User: A tyrosine sits in the loop that begins my target, an SCP-like protein from Teladorsagia circumcincta. What should a 94-residue minibinder offer the surface around it?

Target: MYLQKYTCEAESFAQSHANSCEEEVQPANERPGYKENVYRYGGTGGLPEAAEEAMNSWWGQLANSGIPSDMQFTQAIRSRTSQVVTRWTKMAWWNNVQLGCAIRQCSNFKLVVCMYSPGGNDVGKPIYNIGAPCSACAGECFEDLCT

Starting binder: DDELRAGILLRQYGVRNLQRVAAELGLDAREIAREVARRVAPLMDEEDPRVVFAAFRRALRAEIRRHARERGLSPDRVEVTSSLERRRITVRLR

Predicted complex (target, then binder):
């Protein structure tokens, strides 16, 4: 399990996407070496509220949607159209080493983008190794269980 | 963006009880987190992430205590502990 390093390179890719104000995930060749999470904040709050909502939305996917206990990232998980968990898996991937994020005020919404390297989500691979406790928890942890 | 960095680091370092302790002392947890993120931002791109974790913990303790003193409260009421192994920082009120 690695602590991720916040880098200018990752932030620069995130800022480039955020500046476009387009909600769709960019093609991989626009962000070589990175996977991204994108969040559209349509509320009335400022930049702090948008950032908080994005982080809560992505990180909360585990508790809301769940994954099988074997921690395998399967095609079925990748292809979910409901109970989506793929933003959490990008954040939590066991070998992530770099991240960076940006936010842009667009016309009627704010766009929050985070880049993760390598960003995981490789079908057939584990999301994290057994014994990487609590990386997914929003709260307290006991013996690999979120409380 | 210091707000975004704060949100990332609070989650990555498993920061516990900051909102609750700040509320009990009448402090602004969001402002404190933003100030801490600003202090560690120069290190984030250059230093080993374990060094940044330690710097974050130290800055968090210092900022909470400073804010408490500015409100006429004893800074000794605040305890900050951490575990790098568990990727966790805990704020407690004494």
């Amino acid at each position: 399990m690695y602590l991720q390093k916040y880098t200018c390179e990752a932030e620069s890719f995130a800022q480039s996407h955020a500046n476009s104000c387009e909600e769709e995930v960019q093609p991989a060749n626009e962000r070589p070496g990175y996977k991204e999470n994108v969040y559209r904040y349509g509320g009335t709050g400022g930049l702090p509220e948008a950032a908080e909502e994005a982080m809560n939305s992505w990180w909360g996917q585990l508790a809301n949607s769940g994954i099988p206990s074997d921690m395998q990232f399967t095609q079925a998980i990748r292809s979910r159209t409901s109970q989506v968990v793929t933003r959490w898996t990008k954040m939590a991937w066991w070998n992530n080493v770099q991240l960076g994020c940006a936010i842009r005020q667009c016309s009627n919404f704010k766009l929050v983008v985070c880049m993760y390297s390598p960003g995981g989500n490789d079908v057939g691979k584990p999301i994290y190794n057994i014994g990487a406790p609590c990386s997914a928890c929003a709260g307290e942890c006991f013996e690999d269980l979120c409380t | 963006d210091d707000e975004l960095r704060a949100g990332i680091l609070l989650r990555q370092y498993g920061v516990r009880n900051l909102q609750r302790v700040a509320a009990e002392l009448g402090l602004d947890a969001r402002e404190i987190a933003r100030e801490v993120a600003r202090r560690v931002a120069p290190l984030m791109d250059e230093e080993d992430p374990r060094v940044v974790f330690a710097a974050f913990r130290r800055a968090l303790r210092a900022e909470i205590r400073r804010h408490a003193r500015e409100r006429g409260l004893s800074p000794d009421r605040v305890e900050v502990t951490s575990s790098l192994e568990r990727r966790r920082i805990t704020v407690r009120l004494r």

Expert: Every structure and binding effect here is a computed prediction, not a measurement. Each round changes the binder and compares it with the baseline, the best design so far. The starting design has no reliably predicted placement on the target.

User: What does E31R+P49R do, in the binder's third and fourth helices?

Expert: Neither old residue has contacts that can be trusted, and the pair is predicted to weaken binding. The placement remains uncertain, so no contact explains the result. The starting design stays the baseline.

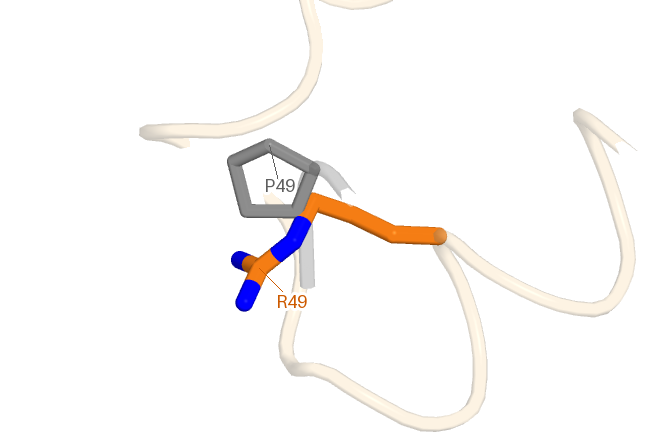
P49R, with the old binder superposed on the new pose and no target residue near enough to show; close-ups use gray for old side chains, orange for new and blue for the target. Here and below, any dashes link polar atoms that lie close in one sampled model; only those that persist from model to model count as bonds in the text.

User: And Q12M+M44R, in the first helix and a loop?

Expert: Again, the old residues have no dependable partners. This variant is expected to be a weaker binder and is dropped. It also lacks a credible pose, and neither change can be blamed alone.

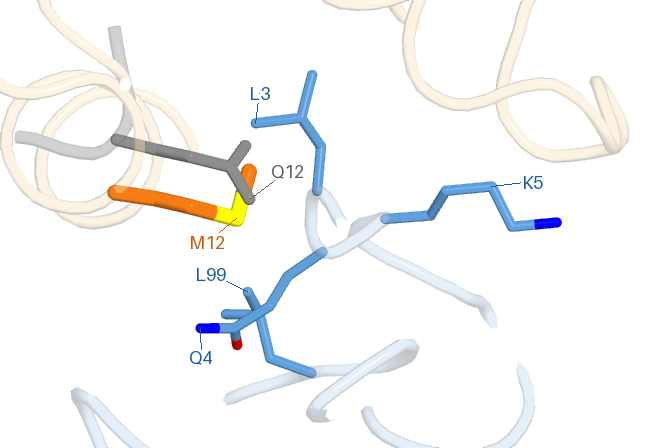
Q12M with target residues L3, Q4, K5 and L99.

User: What about L4D+L84F, in the first helix and another loop?

Expert: What these leucines touch is unknown. The combination is computed to be unfavorable, so the baseline stands. With the docking still unresolved, there is no structural explanation.

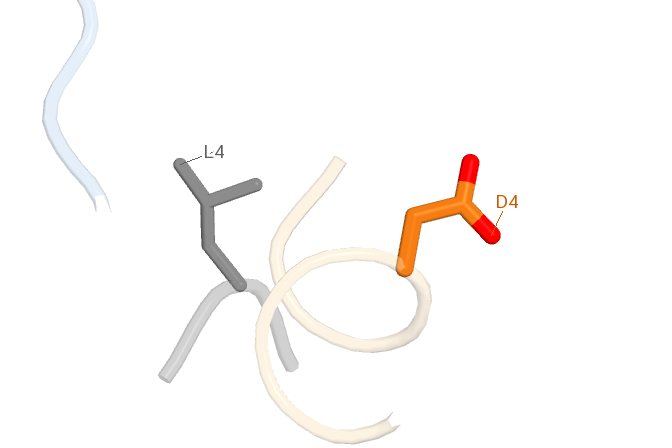
L4D, with the old binder superposed on the new pose and no target residue within drawing range.

User: How does E3A fare, near the start of the first helix?

Expert: Binder E3 has no established contacts. With alanine, predicted binding is stronger, and this becomes the baseline. A credible pose now appears, with A3 against target P48. A small nonpolar side chain may settle beside that proline ring more easily than a charged one, at least in this arrangement.

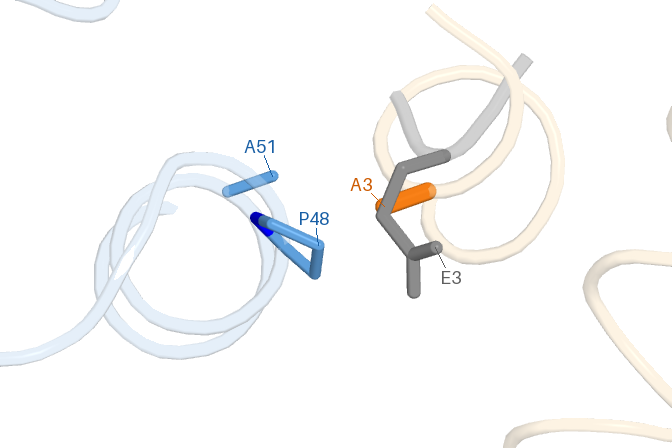
E3A with target residues P48 and A51.

User: Binder Y13, in the first helix, and R87, in the second strand, both rest against target L3. What happens with Y13N+R87N?

Expert: Predicted binding is essentially unchanged, and the pair is not kept. N13 still meets target L3 and hydrogen-bonds to the backbone of target Q4, while N87 lies against target M1. The binder shifts, its L4 trading target A51 and C101 for L47 and P48. Gains and losses may simply cancel.

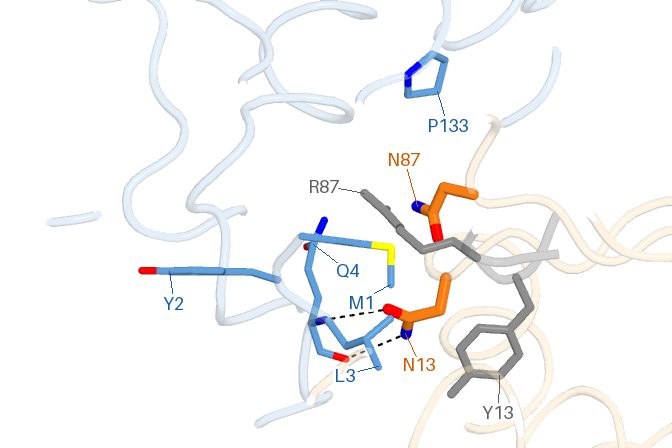
Y13N+R87N with target residues M1, Y2, L3, Q4 and P133.

User: What does Q12M do by itself?

Expert: Binder Q12 touches target L3 and Q4 and hydrogen-bonds to the Q4 backbone. The variant is inferior by the score and is set aside. M12 lies against target Q4 and L99, and binder R5 picks up target Y6, but the hydrogen bond is gone. Methionine has no amide to pair with a backbone, which is probably the cost.

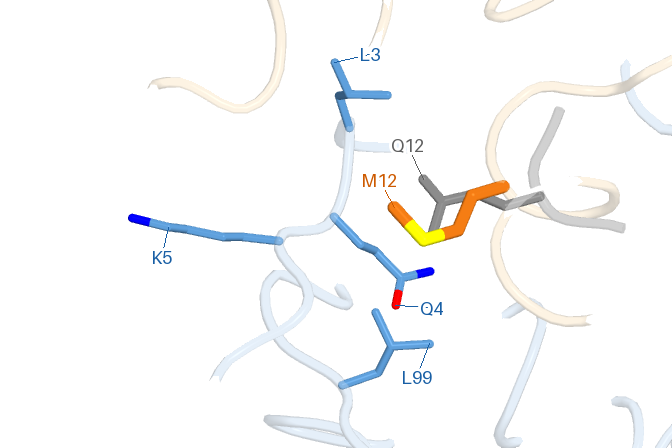
Q12M with target residues L3, Q4, K5 and L99.

User: Would removing a loop charge with D45N matter?

Expert: Binder D45 contacts target T7 and C8, bonds to the C8 backbone, and uses its own backbone to bond to target K5. The change is computed to be about neutral, leaving the baseline in place. N45 keeps contact with target C8 and bonds to the backbone of target Y6 instead. The charge seems dispensable when another polar group is available.

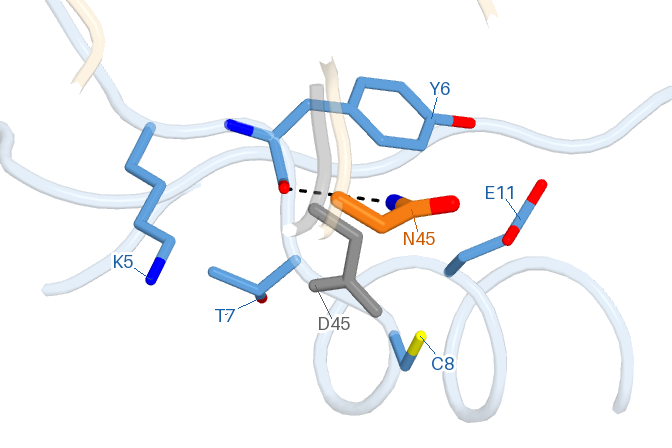
D45N with target residues K5, Y6, T7, C8 and E11.

User: Binder L84 only grazes target L3 from its loop. What does L84P do?

Expert: It is predicted to strengthen binding and joins E3A in the baseline. P84 itself just brushes target M1 and L3, but nearby binder R87 gains hydrogen bonds to the backbone at target Y2 and A92. Proline restricts a loop's shape and may hold that arginine in a better position. That would have to outweigh some losses, including binder D45's bond to target C8.

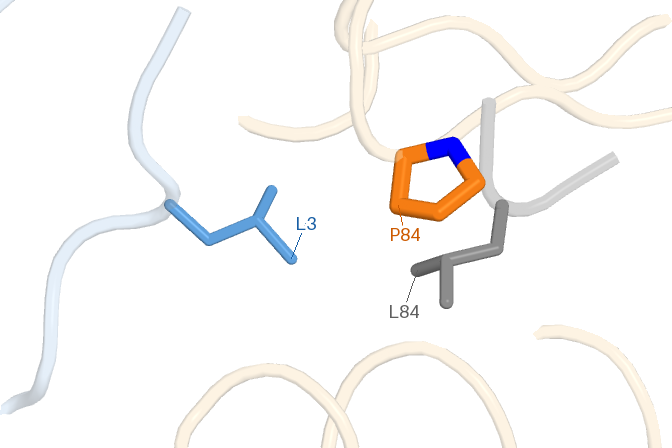
L84P with target residue L3.

User: What about Y13M+E47L?

Expert: Binder Y13 leans on target L3, and E47, in a loop, makes only glancing contact with target K5. Predicted binding is much weaker, and the pair is discarded. The binder adopts a different pose, with M13 still at target L3 and L47 skimming target M1 and Y2. Losing the aromatic ring, or the acid near a lysine, could each unsettle it, and this round cannot tell them apart.

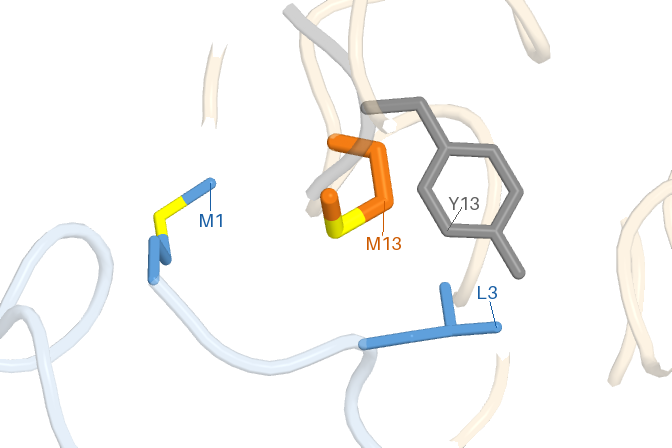
Y13M with target residues M1 and L3.

User: R87K keeps the positive charge. How does it compare?

Expert: Binder R87 now touches target M1 and W94 and hydrogen-bonds to the backbone at Y2, A92, W93 and W94. The lysine version is expected to be a weaker binder, so arginine stays. K87 lies along target M1, Y2 and L3, but of those bonds it keeps only the one to Y2. Arginine's broad guanidinium can probably bridge backbone carbonyls that lysine's single amino group cannot. Asparagine was tolerated here, but with a second change and before L84P extended this network.

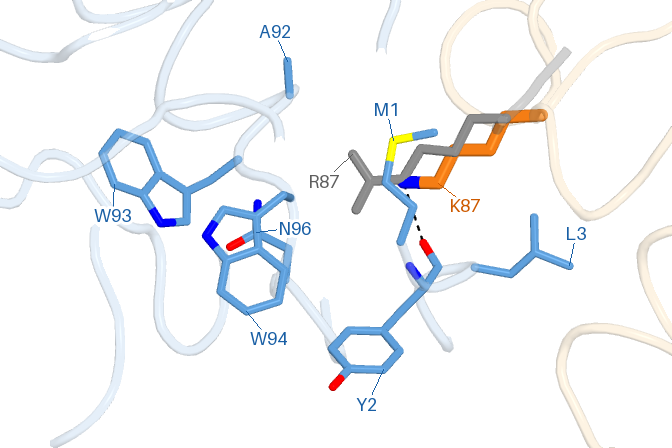
R87K with target residues M1, Y2, L3, A92, W93, W94 and N96.

User: Binder M44 rests on the target's tyrosine, Y6. What does M44Y give?

Expert: The change is computed to be unfavorable and is not carried forward. Y44 still meets target Y6. Binder Q12 and D45 gain bonds to the backbone at target M91 and C8, respectively, while binder Y13 loses target L3. These contacts do not clearly account for the result.

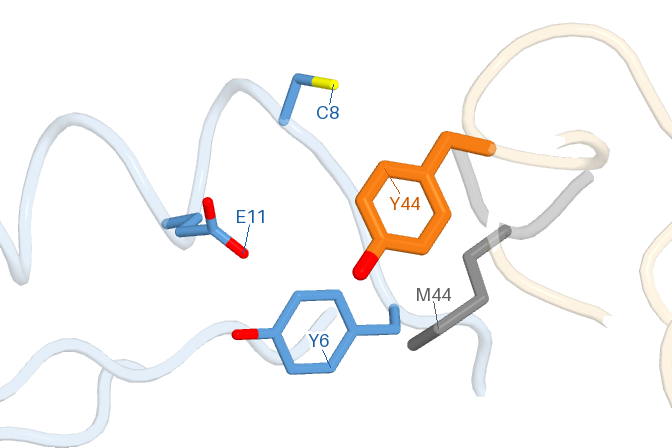
M44Y with target residues Y6, C8 and E11, the old binder superposed on the new pose.

User: And R11M, in the first helix?

Expert: Binder R11 lies against target M55, W59 and M91 and hydrogen-bonds to N56. The methionine variant is superior by the score and becomes the baseline. M11 nestles against target A51, E52 and M55, and the pose shifts. Binder I8 reaches target A51, L4 moves to target L47 and P48, and A3 leaves P48. A flexible, uncharged side chain likely suits this largely nonpolar patch, letting the helix seat differently.

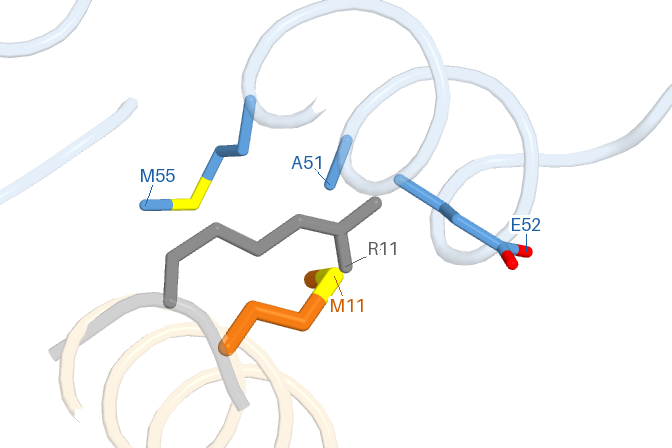
R11M with target residues A51, E52 and M55, the old binder superposed on the new pose.

User: What does methionine do one turn earlier, with I8M?

Expert: Binder I8 sits among target Y6, A51 and C101. Replacing it is predicted to weaken binding sharply, so isoleucine remains. M8 keeps target Y6 but reaches toward L99 in place of A51 and C101. Binder L4 also loses target P48, and M11 loses target A51. The compact, branched shape of isoleucine probably fits this spot and helps keep its neighbors seated.

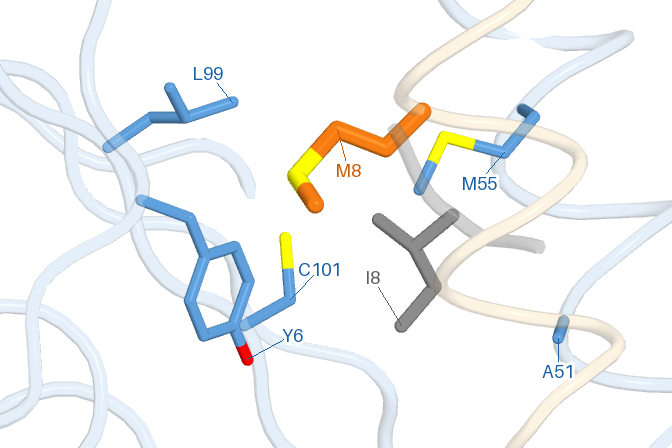
I8M with target residues Y6, A51, M55, L99 and C101.

User: What about A3E+E47D, which restores one glutamate and shortens another?

Expert: Binder A3 now has no lasting contact, and E47 is only loosely near target K5. Together the changes are computed to be favorable, and both enter the baseline. E3 has no consistent partner either, whereas D47 forms a salt bridge with target K5. That bridge is a plausible cause, though neither change is tested alone on this baseline. The earlier advantage of alanine may have depended on the earlier pose.

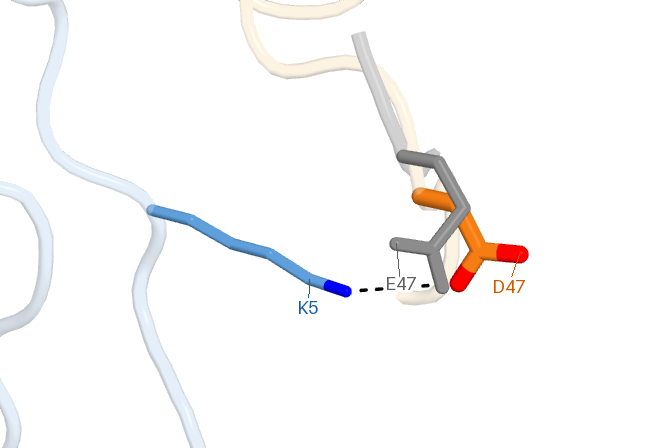
E47D with target residue K5.

User: How does Q12L fare?

Expert: Binder Q12 now contacts target Q4 and L99 and hydrogen-bonds to Y116 and the M91 backbone. With leucine, predicted binding is weaker, so glutamine stays. L12 touches target Q4 and M91 but makes neither bond. Salt bridges from binder R16 to target D144 and from binder R34 to target E52 also disappear. As with methionine, a nonpolar side chain apparently cannot replace the amide.

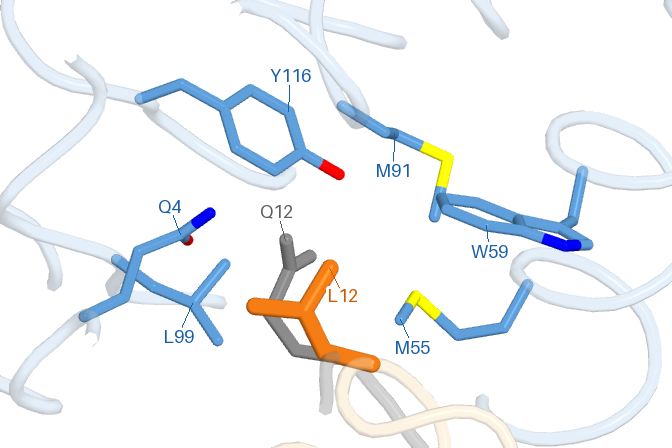
Q12L with target residues Q4, M55, W59, M91, L99 and Y116.

User: Which design comes out best overall?

Expert: The one carrying R11M+E47D+L84P, with position 3 back at glutamate. It is expected to be a far stronger binder than the start, and its interface is predicted with confidence.

Final binder: DDELRAGILLMQYGVRNLQRVAAELGLDAREIAREVARRVAPLMDEDDPRVVFAAFRRALRAEIRRHARERGLSPDRVEVTSSPERRRITVRLR

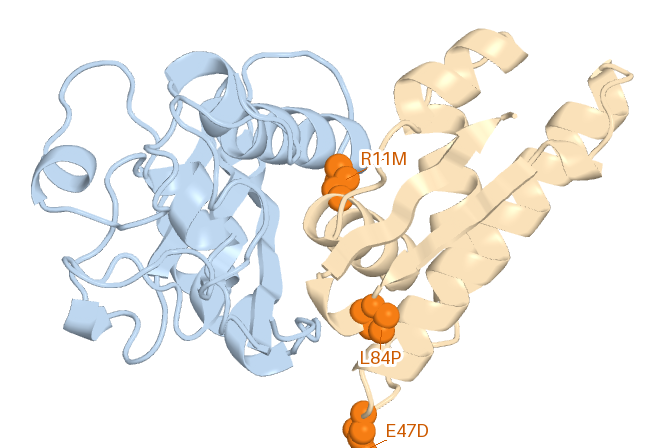
The whole final complex, with the target pale blue, the binder pale orange and side chains that differ from the start as orange spheres.

User: So what does this target want from a binder?

Expert: The predictions favor a first helix with well-fitted nonpolar side chains: L4 at target L47 and P48, branched I8 among target Y6, A51 and C101, and M11 against target A51, E52 and M55. Beside them, position 12 does best with glutamine, bonding to target Y116 and the M91 backbone.

The target's opening loop is the other anchor. Binder Y13, P49, R50 and F53 gather around its L3, and binder M44 meets its Y6. The predictions favor arginine at 87 to link the backbone of target Y2 with that of A92 and W93, with proline at 84 perhaps steadying it.

Complementary charges complete the modelled interface: binder D47 with target K5, R5 with target E11, R34 with target E49 and E52, and R16 and R88 with target D144. Those arginines are never changed, so their individual worth is unknown.

The predictions argue against methionine at 8, nonpolar replacements at 12, tyrosine at 44, lysine at 87 and the pair Y13M+E47L. Keeping a residue's charge or greasiness is not enough here, since its shape and hydrogen bonds appear to matter too.